Interviewer: How does a small protein grip a surface where greasy side chains lie among charged ones? That is the problem posed by this mostly helical site on a stress-response A/B barrel domain-containing protein from Verrucomicrobiota.

The target is: MKKYLLLAFTALLSSCATIAPPAKSGTVDHVVMFWQKNPGNQEDRKKITDAMDRLRVIEGVQFLDYGTAVSSDRPVVDDSFDVALLVRFTDVAALHAYEADPRHVKEVKEVLLPLTKKIQVYDFTR

The starting 90-residue minibinder is: MDELIEKIVEKGIKEVLKEYPDLSDYDVEKYELIDVEEGEDYLIVEFNAFLRDKSGKVEVYFIVVGVKIDPDTGEIINIFSFVGKEELEQ

A model of the two together, with the target as the first chain:
């Protein structure tokens, strides 16, 4: 029963599971660059990134991560922002629902806008 | 309501109509201010926009607009706007 039945079952599962096309057609990446009101301030940065962590609970967020600029001497590289945020959604409708969510509105009003002097948004799809 | 708030509201409605293209034929019936928050160099304006579709149904959109004001020039720098959709039930 034992070994060759297990091998056959394992091989079937392996061939079924090895080709999953990326579910990337139509997904939307919401990219936001933040310039802090007090550039480089670590306490303010923590408040901003803590707010971003709280946004992960919003339904429809497939992926959320953030980071800081990589310093560069290259003119084409804009390293002037303090925090970059990436949020991924199934589609534009999911992005809109996220933006309108009361929890998102709260973080924008209480944390993100008071602590930033500029934001820049780039939304792109696949 | 002062002229600055009116400009911010108008800009917010334009952005909603742009973001939701199927609303471009809707008529603005009215708006209702909810809150205006002033910071050192920013304003946050929250309001409901009452939009009438082609069938005559009124839909309510909750809109938040945040702007920065250049203290030297008075220039309005639009930082963000976003909208929630809600059907009128009253």
């Amino acid at each position: 029963m034992k070994k060759y039945l297990l091998l056959a079952f394992t091989a079937l599962l392996s061939s079924c599971a090895t080709i999953a096309p990326p579910a990337k057609s139509g997904t939307v990446d919401h990219v936001v660059m933040f310039w802090q009101k007090n550039p480089g301030n670590q306490e303010d940065r923590k408040k901003i990134t803590d707010a971003m962590d709280r946004l992960r609970v919003i339904e429809g967020v497939q992926f959320l991560d953030y980071g800081t600029a990589v310093s560069s001497d290259r003119p084409v590289v804009d390293d002037s922002f303090d925090v970059a945020l990436l949020v991924r959604f199934t589609d534009v409708a999911a992005l809109h629902a996220y933006e309108a969510d009361p929890r998102h509105v709260k973080e924008v009003k209480e944390v993100l806008l008071p602590l930033t002097k500029k934001i820049q948004v780039y939304d792109f799809t696949r | 309501m002062d002229e600055l708030i009116e400009k911010i509201v108008e800009k917010g409605i334009k952005e909603v109509l742009k973001e939701y293209p199927d609303l471009s034929d809707y008529d603005v019936e009215k708006y209702e201010l909810i809150d205006v928050e002033e910071g050192e160099d920013y304003l946050i304006v929250e309001f409901n926009a009452f939009l009438r579709d082609k069938s005559g149904k009124v839909e309510v959109y909750f809109i938040v607009v945040g702007v920065k004001i250049d203290p030297d020039t008075g220039e309005i720098i639009n930082i963000f706007s976003f909208v929630g959709k809600e059907e009128l039930e009253q």

Designer: All structures and binding effects here are computed, not measured. Edited residues belong to the binder, and the partners they touch belong to the target. Each mutant is compared with the parent, the best design so far.

Interviewer: What happens with E19->W/Y42->L?

Designer: E19, in the first helix, hydrogen-bonds to H96 near the like-charged E99. Y42, on strand 2, rests against L113 and P114. The mutant is less likely to bind, by the model, and has no reliable placement. Leucine may cover that nonpolar patch less well, though tryptophan could also be responsible.

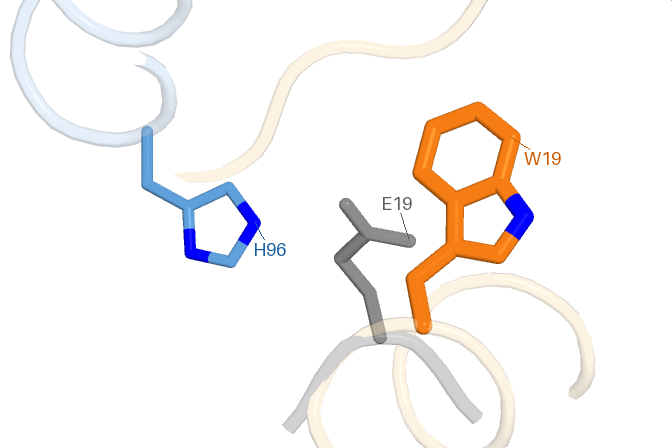
E19->W overlaid on the parent's pose near H96, with the old side chain gray, the new one orange and target residues blue. Throughout, dashed lines are the polar contacts of just the one model drawn; the text follows the consensus of the predictions, so the two can differ.

Interviewer: And E37->Y/L43->S?

Designer: The binder's E37, on strand 1, only grazes K109, and L43, on strand 2, has no lasting partner. The pair is predicted to weaken binding, and the pose becomes uncertain. The contacts don't explain why, although leucine might support the binder's own fold.

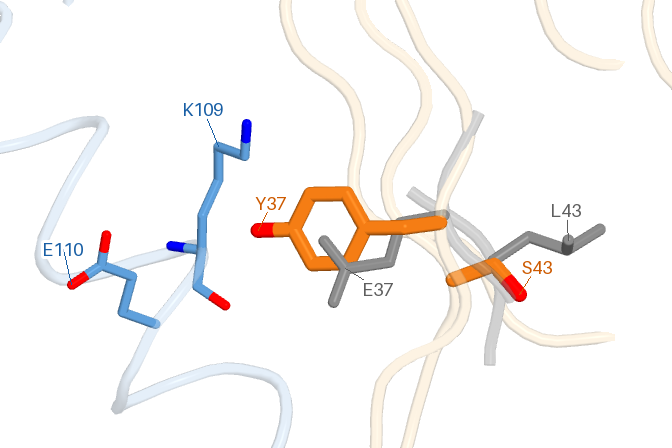
E37->Y/L43->S overlaid on the parent's pose near target K109 and E110.

Interviewer: What about two histidines on strand 2, Y42->H/E46->H?

Designer: Y42 covers L113 and P114, while E46 forms a salt bridge with K109. By the model, binding becomes less likely, with no dependable pose. Histidine is smaller and more polar than tyrosine and cannot supply glutamate's negative charge, so either edit could hurt.

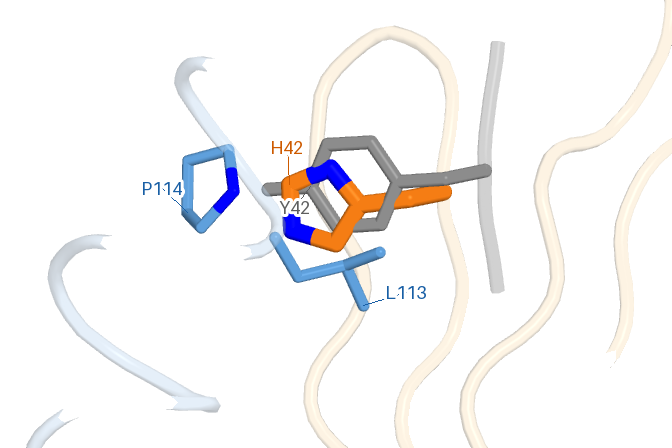
Y42->H beside target L113 and P114.

Interviewer: How does E19->R/G66->F fare?

Designer: E19 touches H96 close to E99, and G66, on strand 3, hardly reaches L113. These edits are predicted to strengthen binding, and the mutant becomes the parent. R19 keeps the H96 contacts and forms a salt bridge with E99. F66 lies against V108, K109 and L113, while the binder's F80 loses L113. Reversing an unfavorable charge and filling a gap both plausibly help, but their shares are unknown.

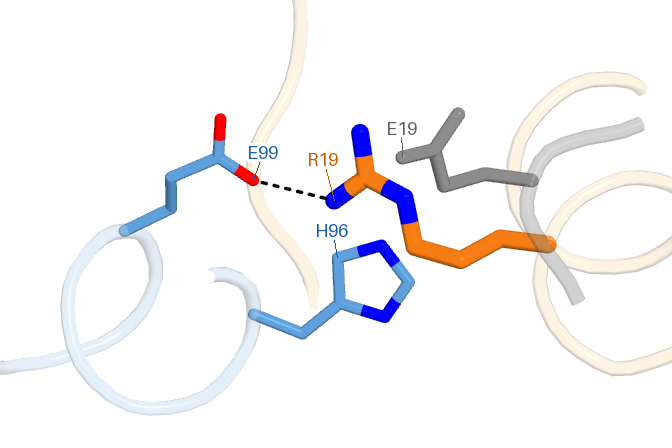
E19->R with target H96 and E99.

Interviewer: What does I44->E/F82->K do?

Designer: I44, on strand 2, contacts K109 and L113. F82, on strand 4, leans on E99 and H104. This mutant is far less likely to bind, by the model, and cannot be placed with confidence. Each new charge has an opposite charge nearby, but that probably cannot repay stripping away water and losing nonpolar contact.

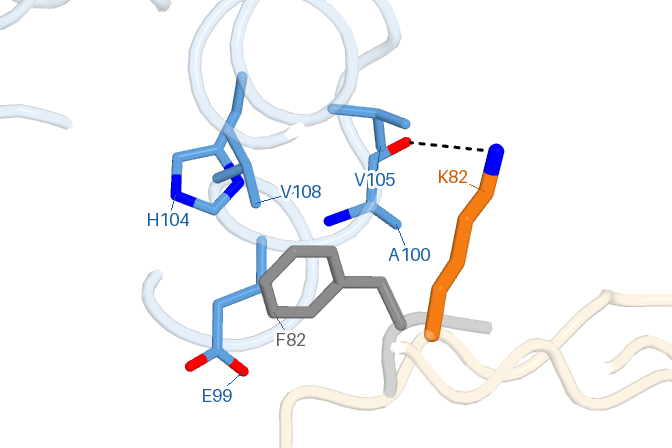
F82->K among target E99, A100, H104, V105 and V108.

Interviewer: And I44->Q/V64->Y?

Designer: I44 meets K109 and L113, and V64, on strand 3, meets V105. Weaker binding is predicted. Q44 finds no stable partner, Y64 contacts K109, and the binder shifts. Its N78 and F80 gain contacts, but R19 loses H96 and D41 loses its salt bridge with the target's K37. Tyrosine's bulk or glutamine's polarity may unsettle the fit.

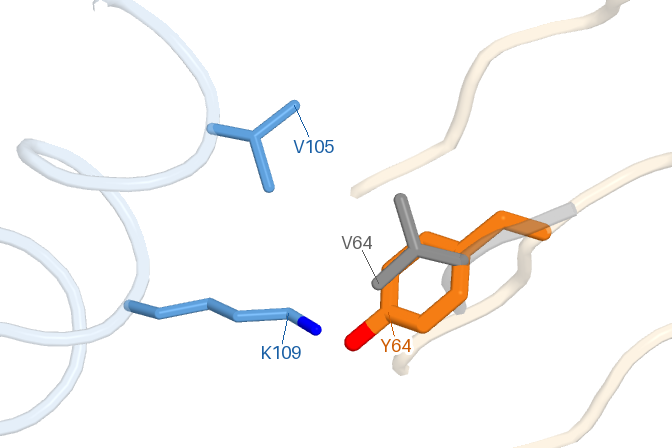
V64->Y near target V105 and K109.

Interviewer: What comes of E37->K/Y42->M?

Designer: The binder's E37 brushes K109, and Y42 sits over L113 and P114. The model makes this mutant less likely to bind. It adopts a different pose, with M42 against K118 and the new lysine just reaching the target's K37. Flexible methionine may hold the original patch poorly, and added positive charge may not suit a lysine-rich surface.

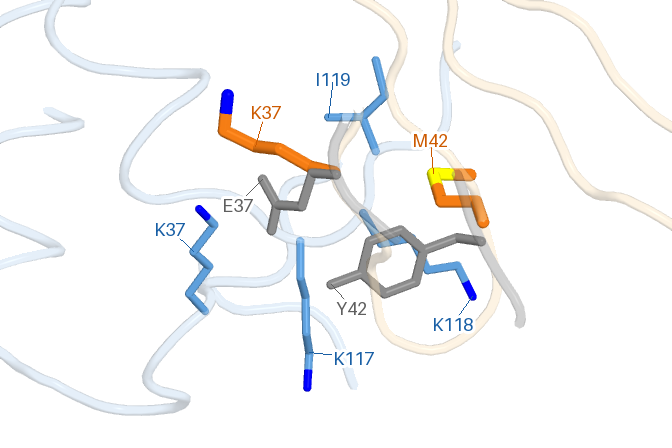
Y42->M/E37->K near target K37, K117, K118 and I119, with the parent overlaid on the new pose.

Interviewer: What about the prolines of D41->P/F66->P?

Designer: D41, in a loop, pairs with the target's K37, and F66 spans V108, K109 and L113. They are predicted to weaken binding greatly, leaving no trustworthy pose. The acid and the ring both disappear, and proline, lacking a backbone NH, may also disrupt strand 3.

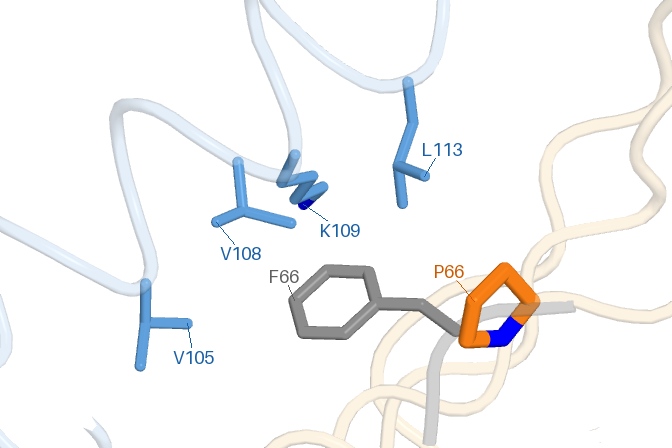
F66->P facing target V105, V108, K109 and L113.

Interviewer: How about Y20->F/F66->L?

Designer: Y20, in a loop, has only a faint contact with H96, while F66 touches V108, K109 and L113. Binding is less likely, by the model. F20 settles against H96, but the binder's R19 loses its hydrogen bond there. L66 keeps V108 and L113 without K109, suggesting that leucine covers too little, although the other edit may contribute.

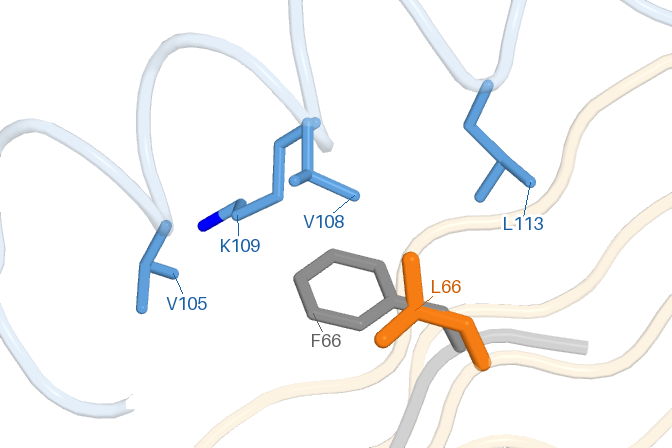
F66->L with target V105, V108, K109 and L113.

Interviewer: And E40->A/Y42->M?

Designer: The loop residue E40 forms a salt bridge with the target's K37, and Y42 contacts L113 and P114. The prediction is weaker binding, in a different pose. A40 skims K117 and K118, and M42 again lands on K118. Both methionine mutants relocate, which suggests that tyrosine helps position the binder.

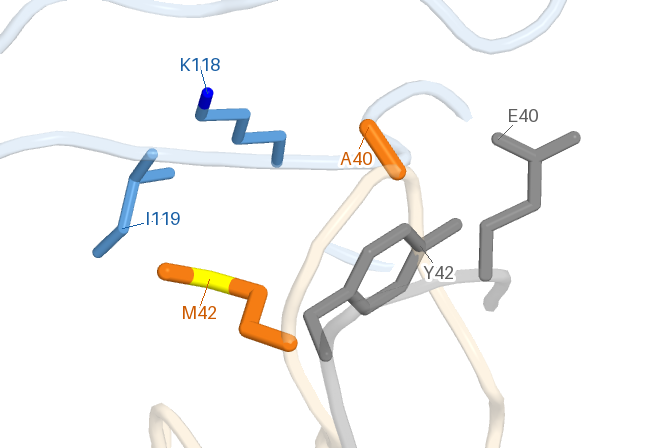
Y42->M/E40->A near target K118 and I119, with the parent overlaid on the new pose.

Interviewer: What follows from I44->V/K68->R?

Designer: I44 touches K109 and L113. K68, on strand 3, hydrogen-bonds to the backbone of L113 and T116 and lies along K117. The mutant is more likely to bind, by the model, and becomes the parent. V44 keeps only K109. R68 retains lysine's contacts and adds a hydrogen bond to T116, despite approaching the target's positive K37. The binder's Y20 gains a hydrogen bond to H96 and F66 reaches V105, while N78 loses its bond to the I119 backbone. Arginine's extra donors may suit this helix end, though valine could share the credit.

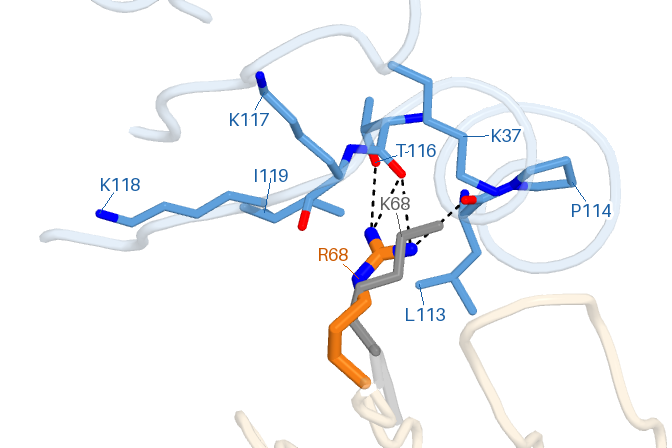
K68->R among target K37, L113, P114, T116, K117, K118 and I119.

Interviewer: What about Y42->V/V64->I?

Designer: Y42 covers L113 and P114, and V64 touches V105. Together the edits are predicted to weaken binding. V42 reaches only L113, and I64 keeps V105. The binder's F66 loses V105, while F80 gains V108 and L113. Valine seems too short to cover P114, and isoleucine may crowd the neighboring ring.

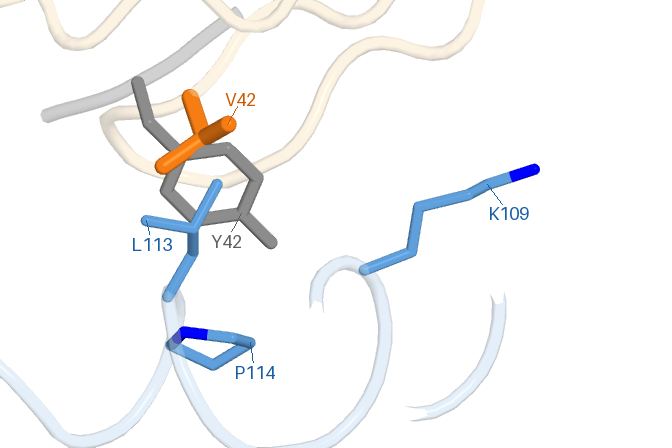
Y42->V beside target K109, L113 and P114.

Interviewer: And V44->D/F66->G?

Designer: V44 rests against K109, and F66 bridges V105, V108, K109 and L113. By the model, this mutant is much less likely to bind. G66 holds no lasting contact, D44 meets L113, and the binder's R19 and Y20 lose interactions with H96. Removing the ring probably leaves a hollow, while aspartate puts charge against a greasy side chain.

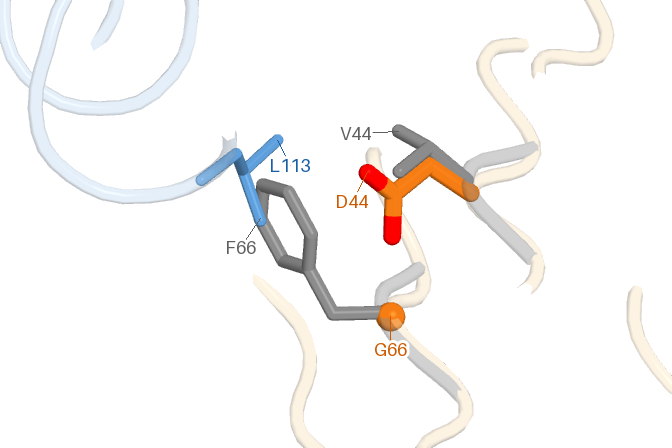
F66->G/V44->D near target L113, with the parent overlaid on the new pose.

Interviewer: What does F66->E/F82->L give?

Designer: F66 sits across V105, V108, K109 and L113, and F82 against E99 and H104. A large weakening of binding is predicted, and no convincing pose emerges. Both rings go at once, and burying glutamate among valines and leucine is probably costly.

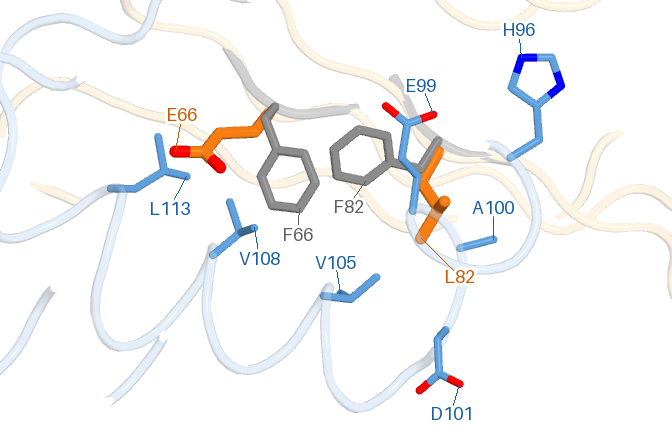
F82->L/F66->E overlaid on the parent's pose near target E99, A100, V105, V108 and L113.

Interviewer: How does R19->S/R68->K compare?

Designer: R19 engages H96 and E99, while R68 hydrogen-bonds to L113 and T116 and touches K117. The mutant is less likely to bind, by the model. S19 scarcely reaches H96, the salt bridge disappears, and the binder's Y20 loses its hydrogen bond. K68 keeps the backbone bonds but lacks the extra one to T116. Arginine's reach and multiple donors may matter at either position.

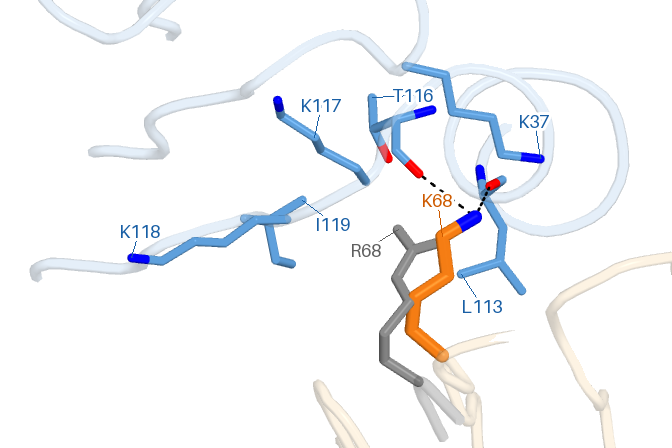
R68->K with target K37, L113, T116, K117, K118 and I119.

Interviewer: And Y42->W/G84->R?

Designer: Y42 lies on L113 and P114, and G84, on strand 4, makes minimal contact with A100. This pair is predicted to strengthen binding, so it is carried into the parent. W42 keeps both partners. R84 hydrogen-bonds to the A100 backbone and lies against A100 and P102. The binder's R68 gains L113 and F80 gains V108, though Y20 loses its hydrogen bond to H96. A broader ring and a longer reach plausibly enlarge the interface, but neither edit appears alone.

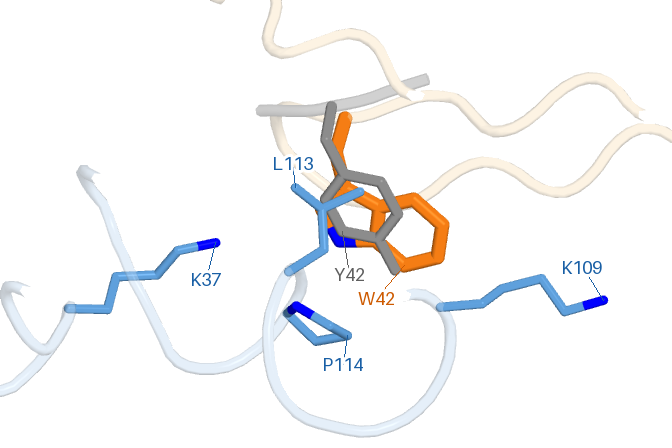
Y42->W near target K37, K109, L113 and P114.

Interviewer: What about V28->S/F82->H?

Designer: V28, on strand 1, has no persistent partner, while F82 touches E99, A100 and H104. The model finds binding less likely. S28 stays clear of the target, and H82 keeps E99 and A100 but loses H104. The binder's E37 and F66 lose K109, and R68 loses L113. The smaller ring may loosen the fit, or serine may disturb the fold.

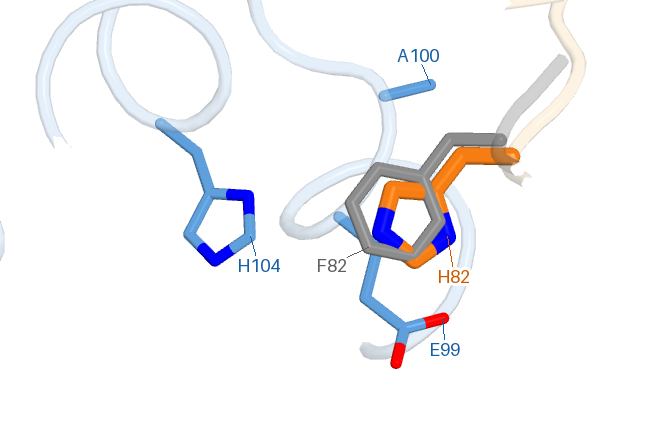
F82->H beside target E99, A100 and H104.

Interviewer: And F80->Q/F82->H?

Designer: Both sit on strand 4, F80 against V108 and F82 against E99, A100 and H104. Predicted binding is about unchanged, and the parent stays. Q80 just brushes V121. H82 touches E99 and A100 and now hydrogen-bonds to E99, perhaps offsetting the loss of F66's contact with K109 and R68's with L113. Histidine can therefore be tolerated here, so it may not explain the previous result alone.

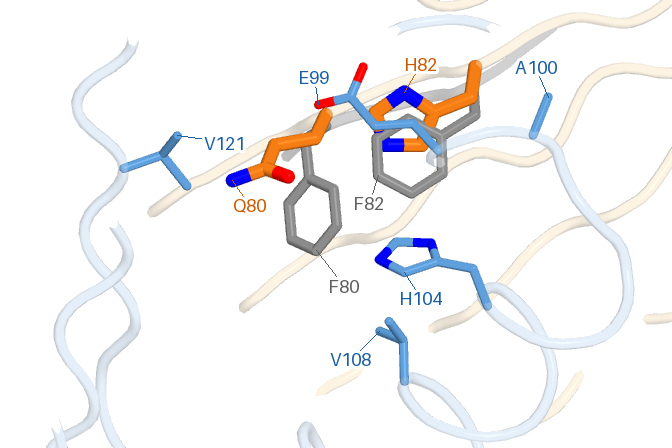
F82->H/F80->Q with target E99, A100, H104, V108 and V121.

Interviewer: Which design comes out best overall?

Designer: The one carrying E19->R/Y42->W/I44->V/G66->F/K68->R/G84->R. It is far more likely to bind than the start, by the model, and its predicted interface is confident.

Its sequence is: MDELIEKIVEKGIKEVLKRYPDLSDYDVEKYELIDVEEGEDWLVVEFNAFLRDKSGKVEVYFIVVFVRIDPDTGEIINIFSFVRKEELEQ

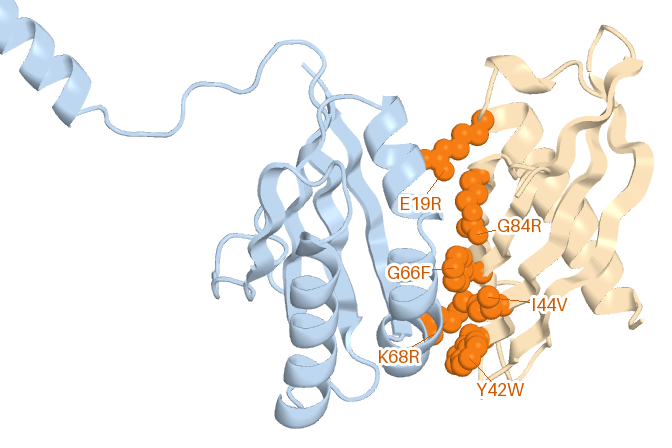
The final complex, with the target pale blue, the binder pale orange and the side chains that differ from the start as orange spheres.

Interviewer: What does this target want from a binder?

Designer: The predictions favor a nonpolar center, with phenylalanine at binder position 66 over V105, V108, K109 and L113, compact valines at 44 and 64, and a large aromatic at 42 over L113 and P114. Phenylalanine suits 82, although histidine there is tolerated alongside glutamine at 80.

Around that center, they favor arginine at 19 for E99, at 68 for the L113 and T116 backbone, and at 84 for the A100 backbone. The binder's acids meet the target's lysines, D35 and E46 pairing with K109 and D41 with K37.

They disfavor charge at 44, 66 or 82, smaller side chains at 42 or 66, and proline in strand 3. Because the edits come in pairs, each single-position preference remains an inference.